# Minibinder interface with a Rhodobacterales polyketide cyclase / dehydrase and lipid transport protein

The binder covers a mostly helical surface of its target, a polyketide cyclase / dehydrase and lipid transport protein from Rhodobacterales. Leucines and a methionine form a nonpolar strip there, bordered by arginines and a lysine, and a neighboring loop and strand supply further arginines.

Target sequence: MKFASKEDIAAPIDAVFTMLADFDSFERAAMRRGAEVQRTDNLRAPGPGMSWNARFMLRGRERRISVVLSTYDPPNQMVFTGGSPGLEAEMVIDLVALSRQRTRMSVSLKLSPKTLSARLMVQSLKLARSNLNRKFHLRVADYATDIEDRYSQTA

Starting binder, 69 residues: DITEEKLDEFLELLKKDLSKKEAIEAFEKIVGDSEDYNIIGAGIYILYKKFGGDIKKVKKFLKSNEDLN

The predicted pose of the binder on its target:
């Protein structure tokens, strides 16, 4: 099951990538929302193998995921892989410079079930696909707007 | 984890012309504390109705990775 969205951002590709790669800010935002997030690698700089464990409450149950930064190609691409043992996830963030001051951000999320339970979940979610696609698009659009606004305030 | 045996048990119960609520409750009783029983039970119920009670078609779709379009 795959979700994808594209947004054009009025900012240079290096500025967009820098904001997307601010992992400390993402970790803090997740913890403010009640998640437990811990680094699980020993890397001193961003790069492939950078990793996290996250624990959070969803629908009254504790969920656990792991995430690995599997591709780190500034300013063009990041790939995150992980999820839970029964459900694999891959997130790809692609950046393309449309001009010196404009960037296209493409975000995709692929879910790959590996157990019967995860497959039943994914097949059930397909019944609400249009609603889930809408929510995914809105989240990516909100993020693109936030990046553009932050750049305009600091440029 | 939900087993093939539990899935088959639930699909047989759906032959009793249950309401959506009754189907979700029956699935919870079969799978116990399994995560997301509500979403899964509702999904299987809707697919059962969509396929006109054809359990073979329901199982084929549930075990595939293909999208419903």

All structures and binding outcomes described here are computed, not measured.

At the start, binder I2, L7, I40 and L62 gather around target L120, while binder I46, L47 and L68 meet target L127. The binder's C-terminal loop runs past target Q123, K126 and R129. Replacements are always in the binder, and residues numbered above 100 are always the target's. Each variant is compared with the working design, meaning the best one up to that point.

## Helix 4 and the C-terminal loop

The E66I variant is built from the starting design, and its predicted binding is neither stronger nor weaker. Binder E66 makes backbone hydrogen bonds with target Q123 and K126, whereas the isoleucine rests against R119. The exchange seems roughly even, and E66 stays.

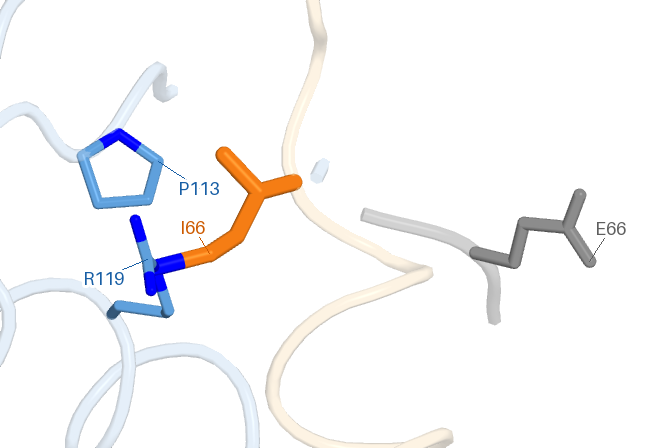
E66I near target P113 and R119, with the old binder laid onto the new pose, the old side chain gray, the new one orange and target residues blue. Only one of the repeated predictions is pictured each time, with dashes for its possible hydrogen bonds; a bond that most other predictions lack is treated as absent in the text.

The binder takes the replacement K63E, and the predicted outcome is an improvement. Both side chains only graze target R119 from helix 4. Elsewhere, binder E35 trades a salt bridge with target R63 for contact with target R59. The contacts offer no clear cause, but an acid plausibly suits this positively charged surface better than a lysine. K63E joins the working design.

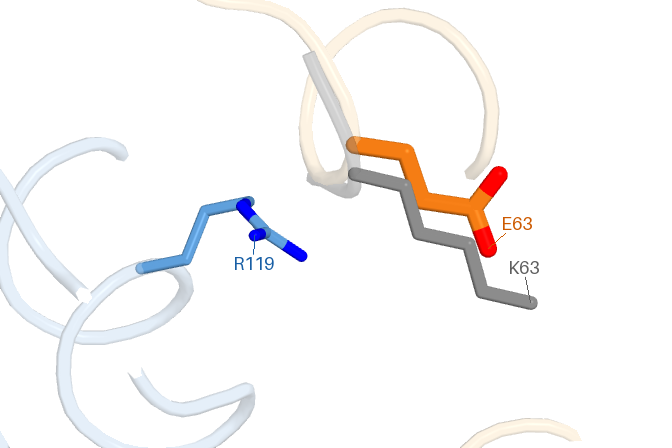
K63E beside target R119.

The N65M variant is predicted to underperform the working design by a wide margin. Binder N65 has a backbone hydrogen bond with target K126, while the methionine merely brushes P113 and R119. Binder L47 and K50 also lose hold of L127, and binder S64 loses its backbone bond with Q123. A long nonpolar side chain may shift how the loop sits.

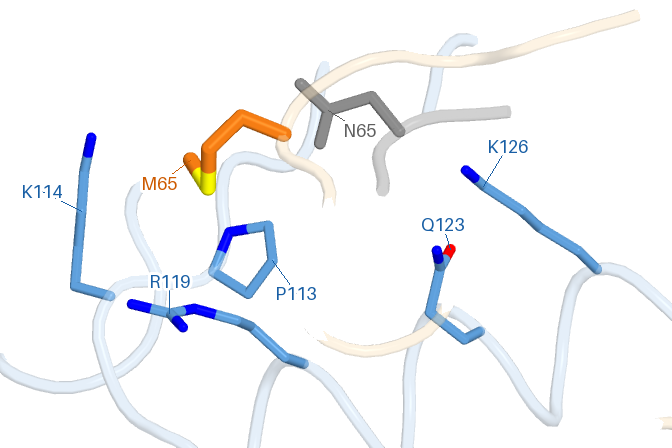
N65M with target P113, R119, Q123 and K126.

F61L, D67L and L68F are evaluated together, and the computed call is strongly unfavorable. Binder position 61 gives up its backbone bond and close fit with target Q123. Leucine at 67 lies against K126 but cannot form the aspartate's salt bridges to K126 and R129, and phenylalanine at 68 keeps the contact with L127. The lost charge is a likely contributor, though this variant cannot separate the replacements.

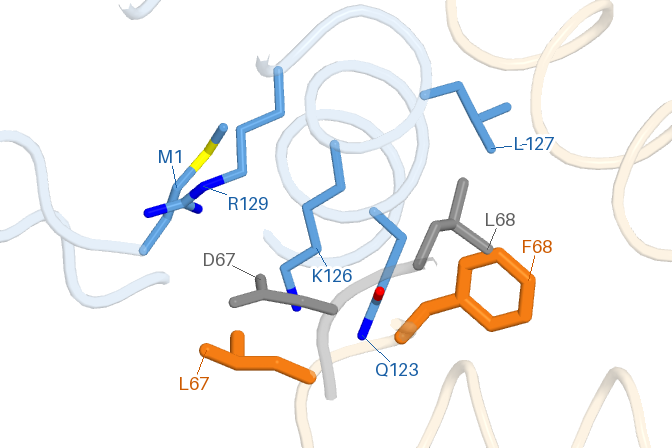
D67L and L68F near target Q123, K126, L127 and R129.

## The L120 patch and the chain ends

Built from the working design, the L7S variant is modelled as a far weaker binder. Binder L7 reaches from helix 1 to target L120, and with serine there the complex has no reliable predicted arrangement. A small polar group probably leaves a gap in the nonpolar cluster and may also loosen the binder's fold.

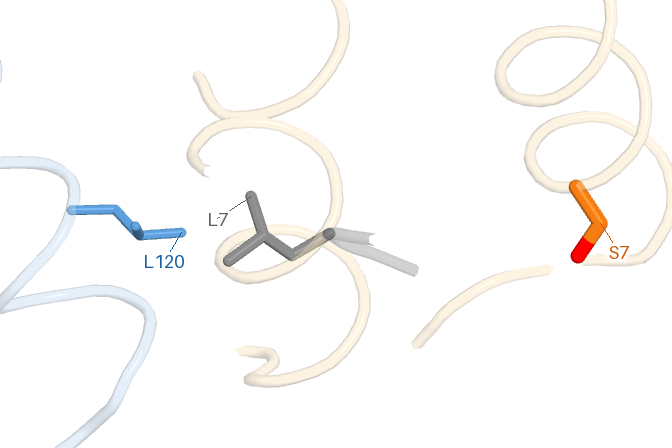
L7S and target L120, with the variant laid onto the earlier design's pose.

With E66K, the predicted outcome is a steep decline. The lysine keeps the backbone bond with target K126 but loses that with Q123, and binder K50 parts from L127. Since isoleucine is tolerated here, losing the acid is unlikely to be the whole cause. Adding positive charge near the target's lysine and arginines is the likelier problem.

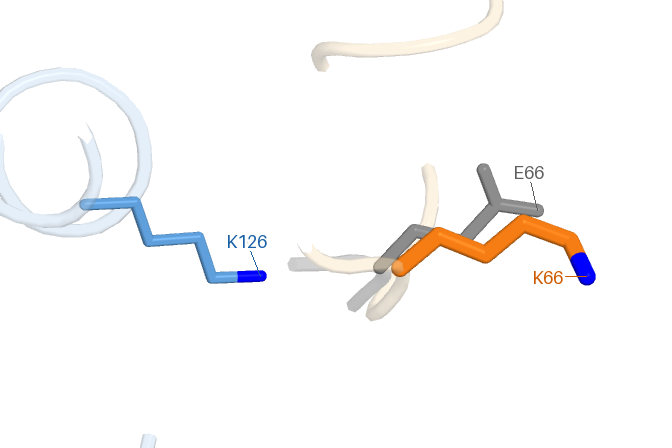
E66K beside target K126.

The T3V variant's computed binding falls far short of the working design's. Binder T3, in the N-terminal loop, only skims target L116, yet the valine variant cannot be placed on the target with confidence. So faint a contact does not explain the result. The threonine hydroxyl might cap the start of helix 1, which valine cannot do.

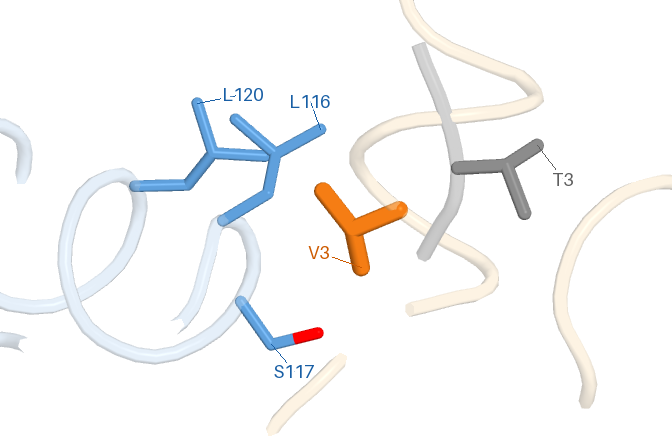
T3V laid onto the earlier design's pose, near target L116, S117 and L120.

I40V is assessed for its effect on binding, and the prediction is very unfavorable. From helix 3, both isoleucine and valine sit against target L120 and M121, so no lost partner accounts for the drop. Valine is one carbon smaller and may fill the space less snugly.

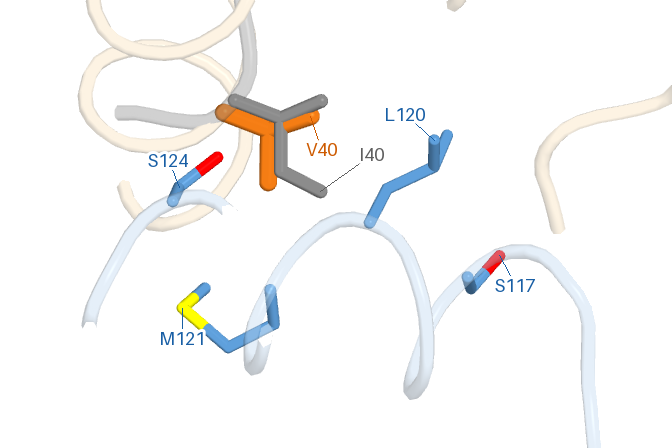
I40V facing target S117, L120, M121 and S124.

## The edge at K126, L127 and R129

The L68Q variant, made from the working design, is expected to be the weaker binder. Binder L68 leans on target L127, whereas glutamine finds no lasting partner. Binder K50 also leaves L127, and binder N65 loses its backbone bond with K126. A new salt bridge from binder D33 to target R61 apparently does not compensate. The leucine may help hold the tail in place in this design.

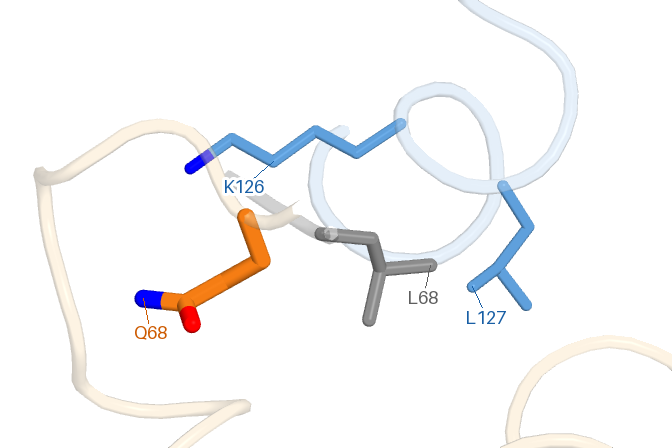
L68Q near target K126 and L127.

D67L is now made alone, and the modelled result is a large decline. The aspartate that pairs with target K126 and R129 becomes a nonpolar side chain of similar size, and no trustworthy bound structure emerges. This points to the salt bridges as an anchor, and suggests that D67L could by itself account for the earlier result with F61L and L68F.

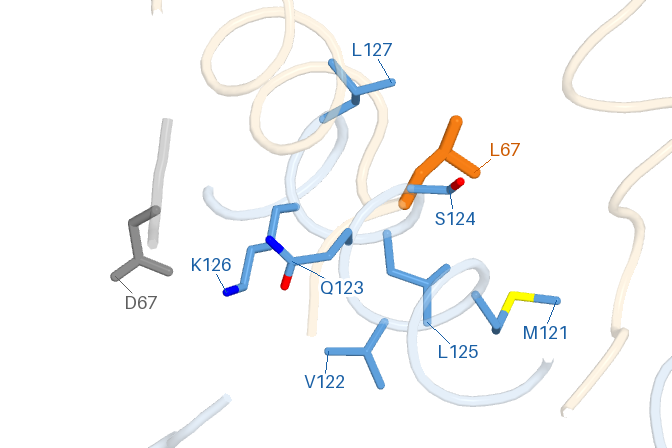
D67L laid onto the earlier design's pose, alongside target M121 through L127.

A variant combining F61M, D67L and L68F greatly underperforms the working design in predicted binding. Methionine at 61 keeps only a glancing contact with target Q123, leucine at 67 hardly reaches K126 and forms no salt bridge, and position 68 moves from L127 to K126. Because D67L is so costly alone, little can be concluded about the other replacements.

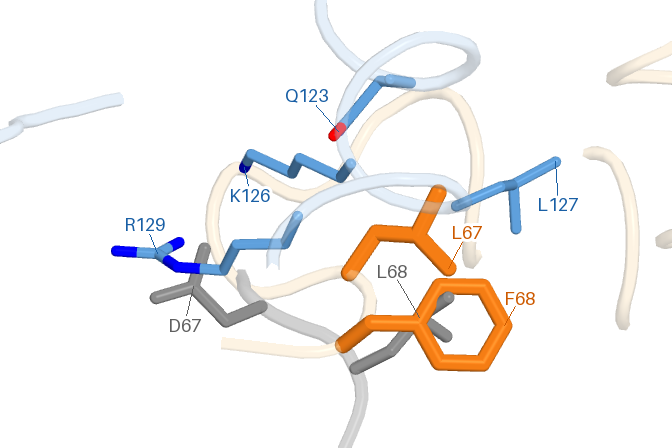
L68F and D67L with target Q123, K126, L127 and R129.

I40R, L62W and D67W are evaluated as a set, and the computed verdict is heavily unfavorable. The binder sits differently on the target. Position 40 leaves L120 and M121 for target R59, position 62 loses L120 and finds no stable substitute, and position 67 abandons its salt bridges to lie against L120, M121 and S124. Charge and bulk in the nonpolar cluster, along with the missing acid, probably make the original arrangement untenable.

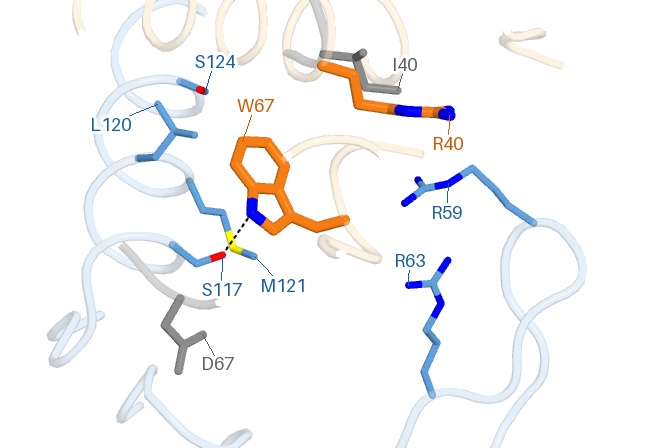
D67W and I40R near target R59, L120, M121 and S124, with the old binder laid onto the new pose.

The D67Q variant is derived from the working design and is predicted to bind more weakly. Glutamine stays just within reach of target K126 and R129, without salt bridges. Binder L7 loses L120, binder K50 loses L127, and binder N65 loses its backbone bond with K126. The penalty is smaller than with leucine, which suggests that polarity partly substitutes for the negative charge.

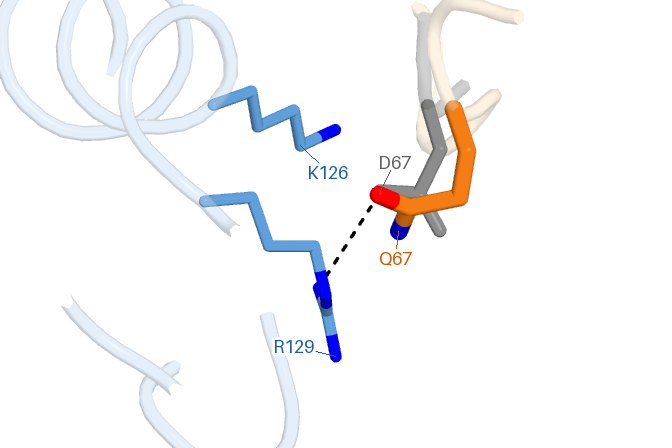
D67Q beside target K126 and R129.

## Helix 3 and the surface around Q123 and R119

The replacement L47Y is made in helix 3, and predicted binding improves. Leucine touches only target L127. Tyrosine retains that contact, extends along Q123 and hydrogen-bonds to its backbone, although binder K50 and L68 come away from L127. The ring appears to preserve nonpolar coverage while the hydroxyl adds a polar anchor. L47Y is carried forward with K63E.

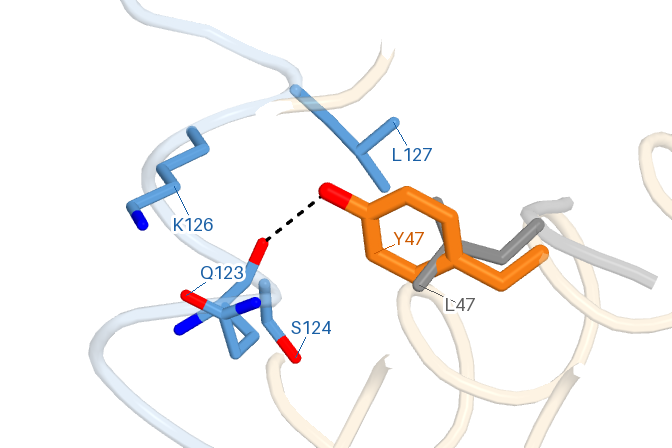
L47Y with target Q123, S124, K126 and L127.

The variant carrying I2Y, F61N and N65W trails the working design badly in computed binding. Beforehand, binder I2 nestles against target S117 and L120, with a backbone bond to S117. Binder F61 has a backbone bond with Q123, and binder N65 hydrogen-bonds with R119 and K126. Afterward, the binder's placement is too uncertain to read contacts from. Crowding by the large rings or loss of nonpolar bulk in helix 4 could each contribute.

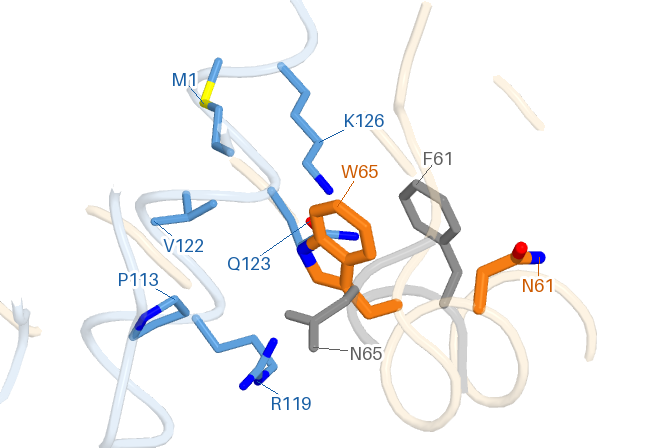
N65W and F61N laid onto the earlier design's pose, near target R119, Q123 and K126.

K6D is evaluated alone, and the predicted effect is neutral. Neither lysine nor aspartate at this helix 1 position keeps a contact with the target, so the charge reversal may be too remote to matter. The working design is unchanged.

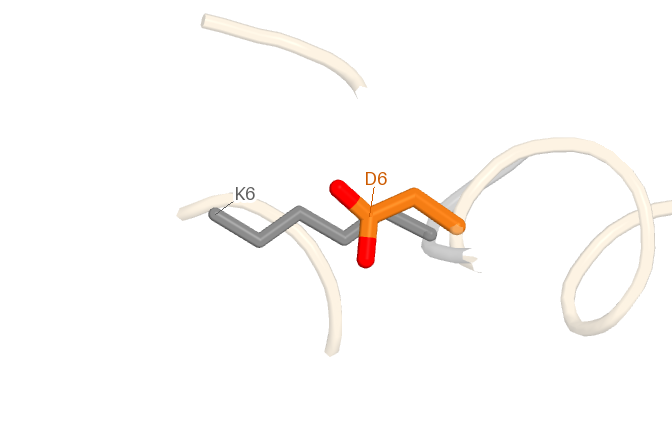
K6D, with no target residue close enough to be drawn.

A variant with K6D, Y37N and N65D is built from the working design, and it is modelled as the stronger binder. Binder positions 6 and 37 have no persistent target contact before or after. At 65, aspartate keeps the backbone bond with K126 and turns the hydrogen bond with R119 into a salt bridge. That pairing is the most plausible cause, since K6D alone is neutral, but a contribution from Y37N or the combination cannot be excluded. All three enter the working design.

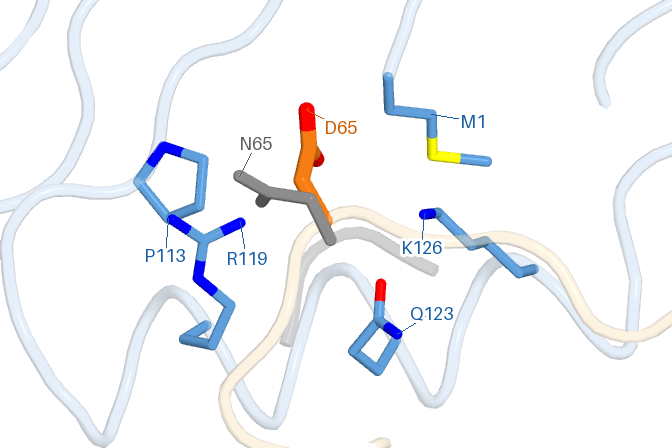
N65D near target P113, R119, Q123 and K126.

I46T is introduced in helix 3, and the expected outcome is essentially no change. Threonine meets target L127 as isoleucine does, suggesting that a smaller, more polar branched side chain is enough here. I46 is retained.

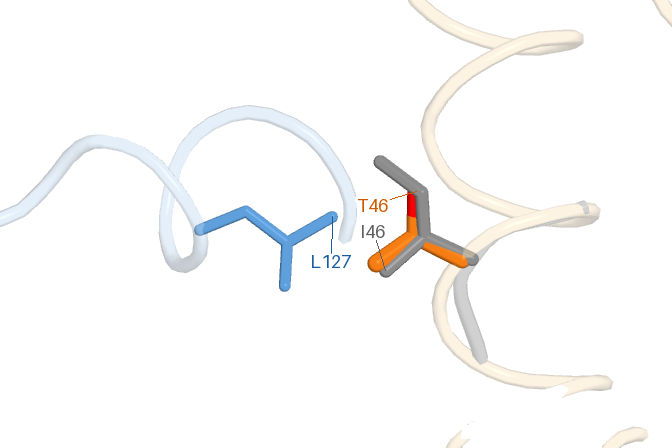
I46T beside target L127.

The I39F variant's predicted binding underperforms the working design's. Binder I39, in helix 3, rests on target M121, and phenylalanine also reaches S124 and L125. The broader contact does not explain the decline, though the rigid ring may fit this space awkwardly. I39 stays.

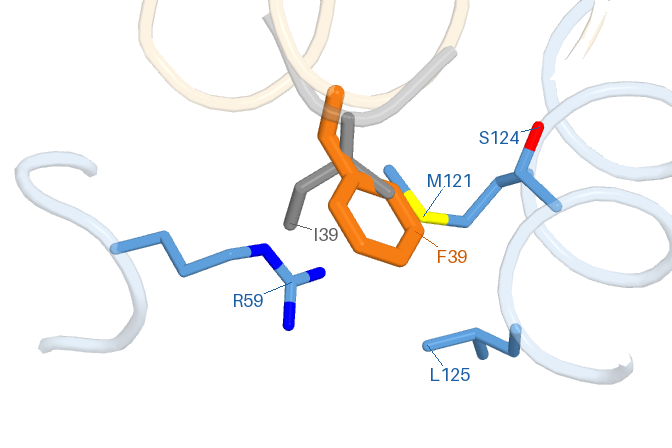
I39F with target R59, M121, S124 and L125.

## The whole interface

The best design in the series carries K6D, Y37N, L47Y, K63E and N65D. It is predicted to bind far better than the start, and its interface is modelled with confidence.

Final sequence: DITEEDLDEFLELLKKDLSKKEAIEAFEKIVGDSEDNNIIGAGIYIYYKKFGGDIKKVKKFLESDEDLN

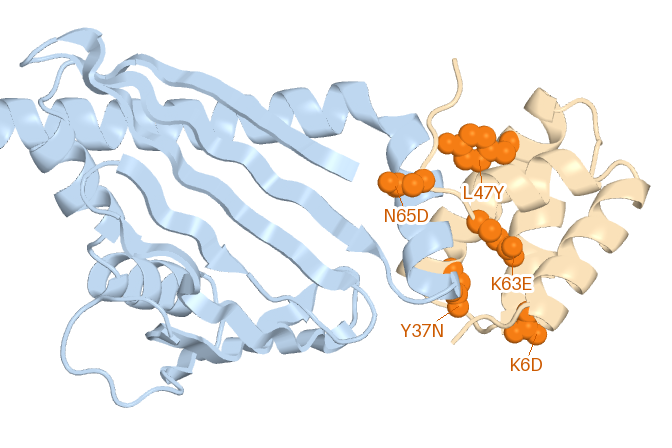
The final complex, with the target pale blue, the binder pale orange and side chains that differ from the start as orange spheres.

The predictions favor a closely fitted nonpolar center. Binder I2, L7, I39, I40 and L62 cover target L120 and M121, and single replacements support leucine at 7 and isoleucine at 39 and 40. Over Q123 and L127, tyrosine at binder position 47 combines nonpolar contact with a hydrogen bond to the target backbone, while position 46 accepts isoleucine or threonine.

Around that center, the predictions favor acids facing the target's basic residues. Binder D67, paired with K126 and R129, has the clearest support. Glutamate is preferred to lysine at 63, and aspartate at 65 pairs with R119, though it is tested only in combination. Binder D36 forms salt bridges with target R59 and R63 but is never varied. Backbone hydrogen bonds from binder positions 61 and 64 to 66 hold this end of the chain along the target helix.

The predictions argue against neutralizing binder position 67, shrinking 7 or 40, or enlarging 39 to phenylalanine. They also disfavor valine at 3, methionine at 65, lysine at 66 and, at least while position 47 is leucine, glutamine at 68.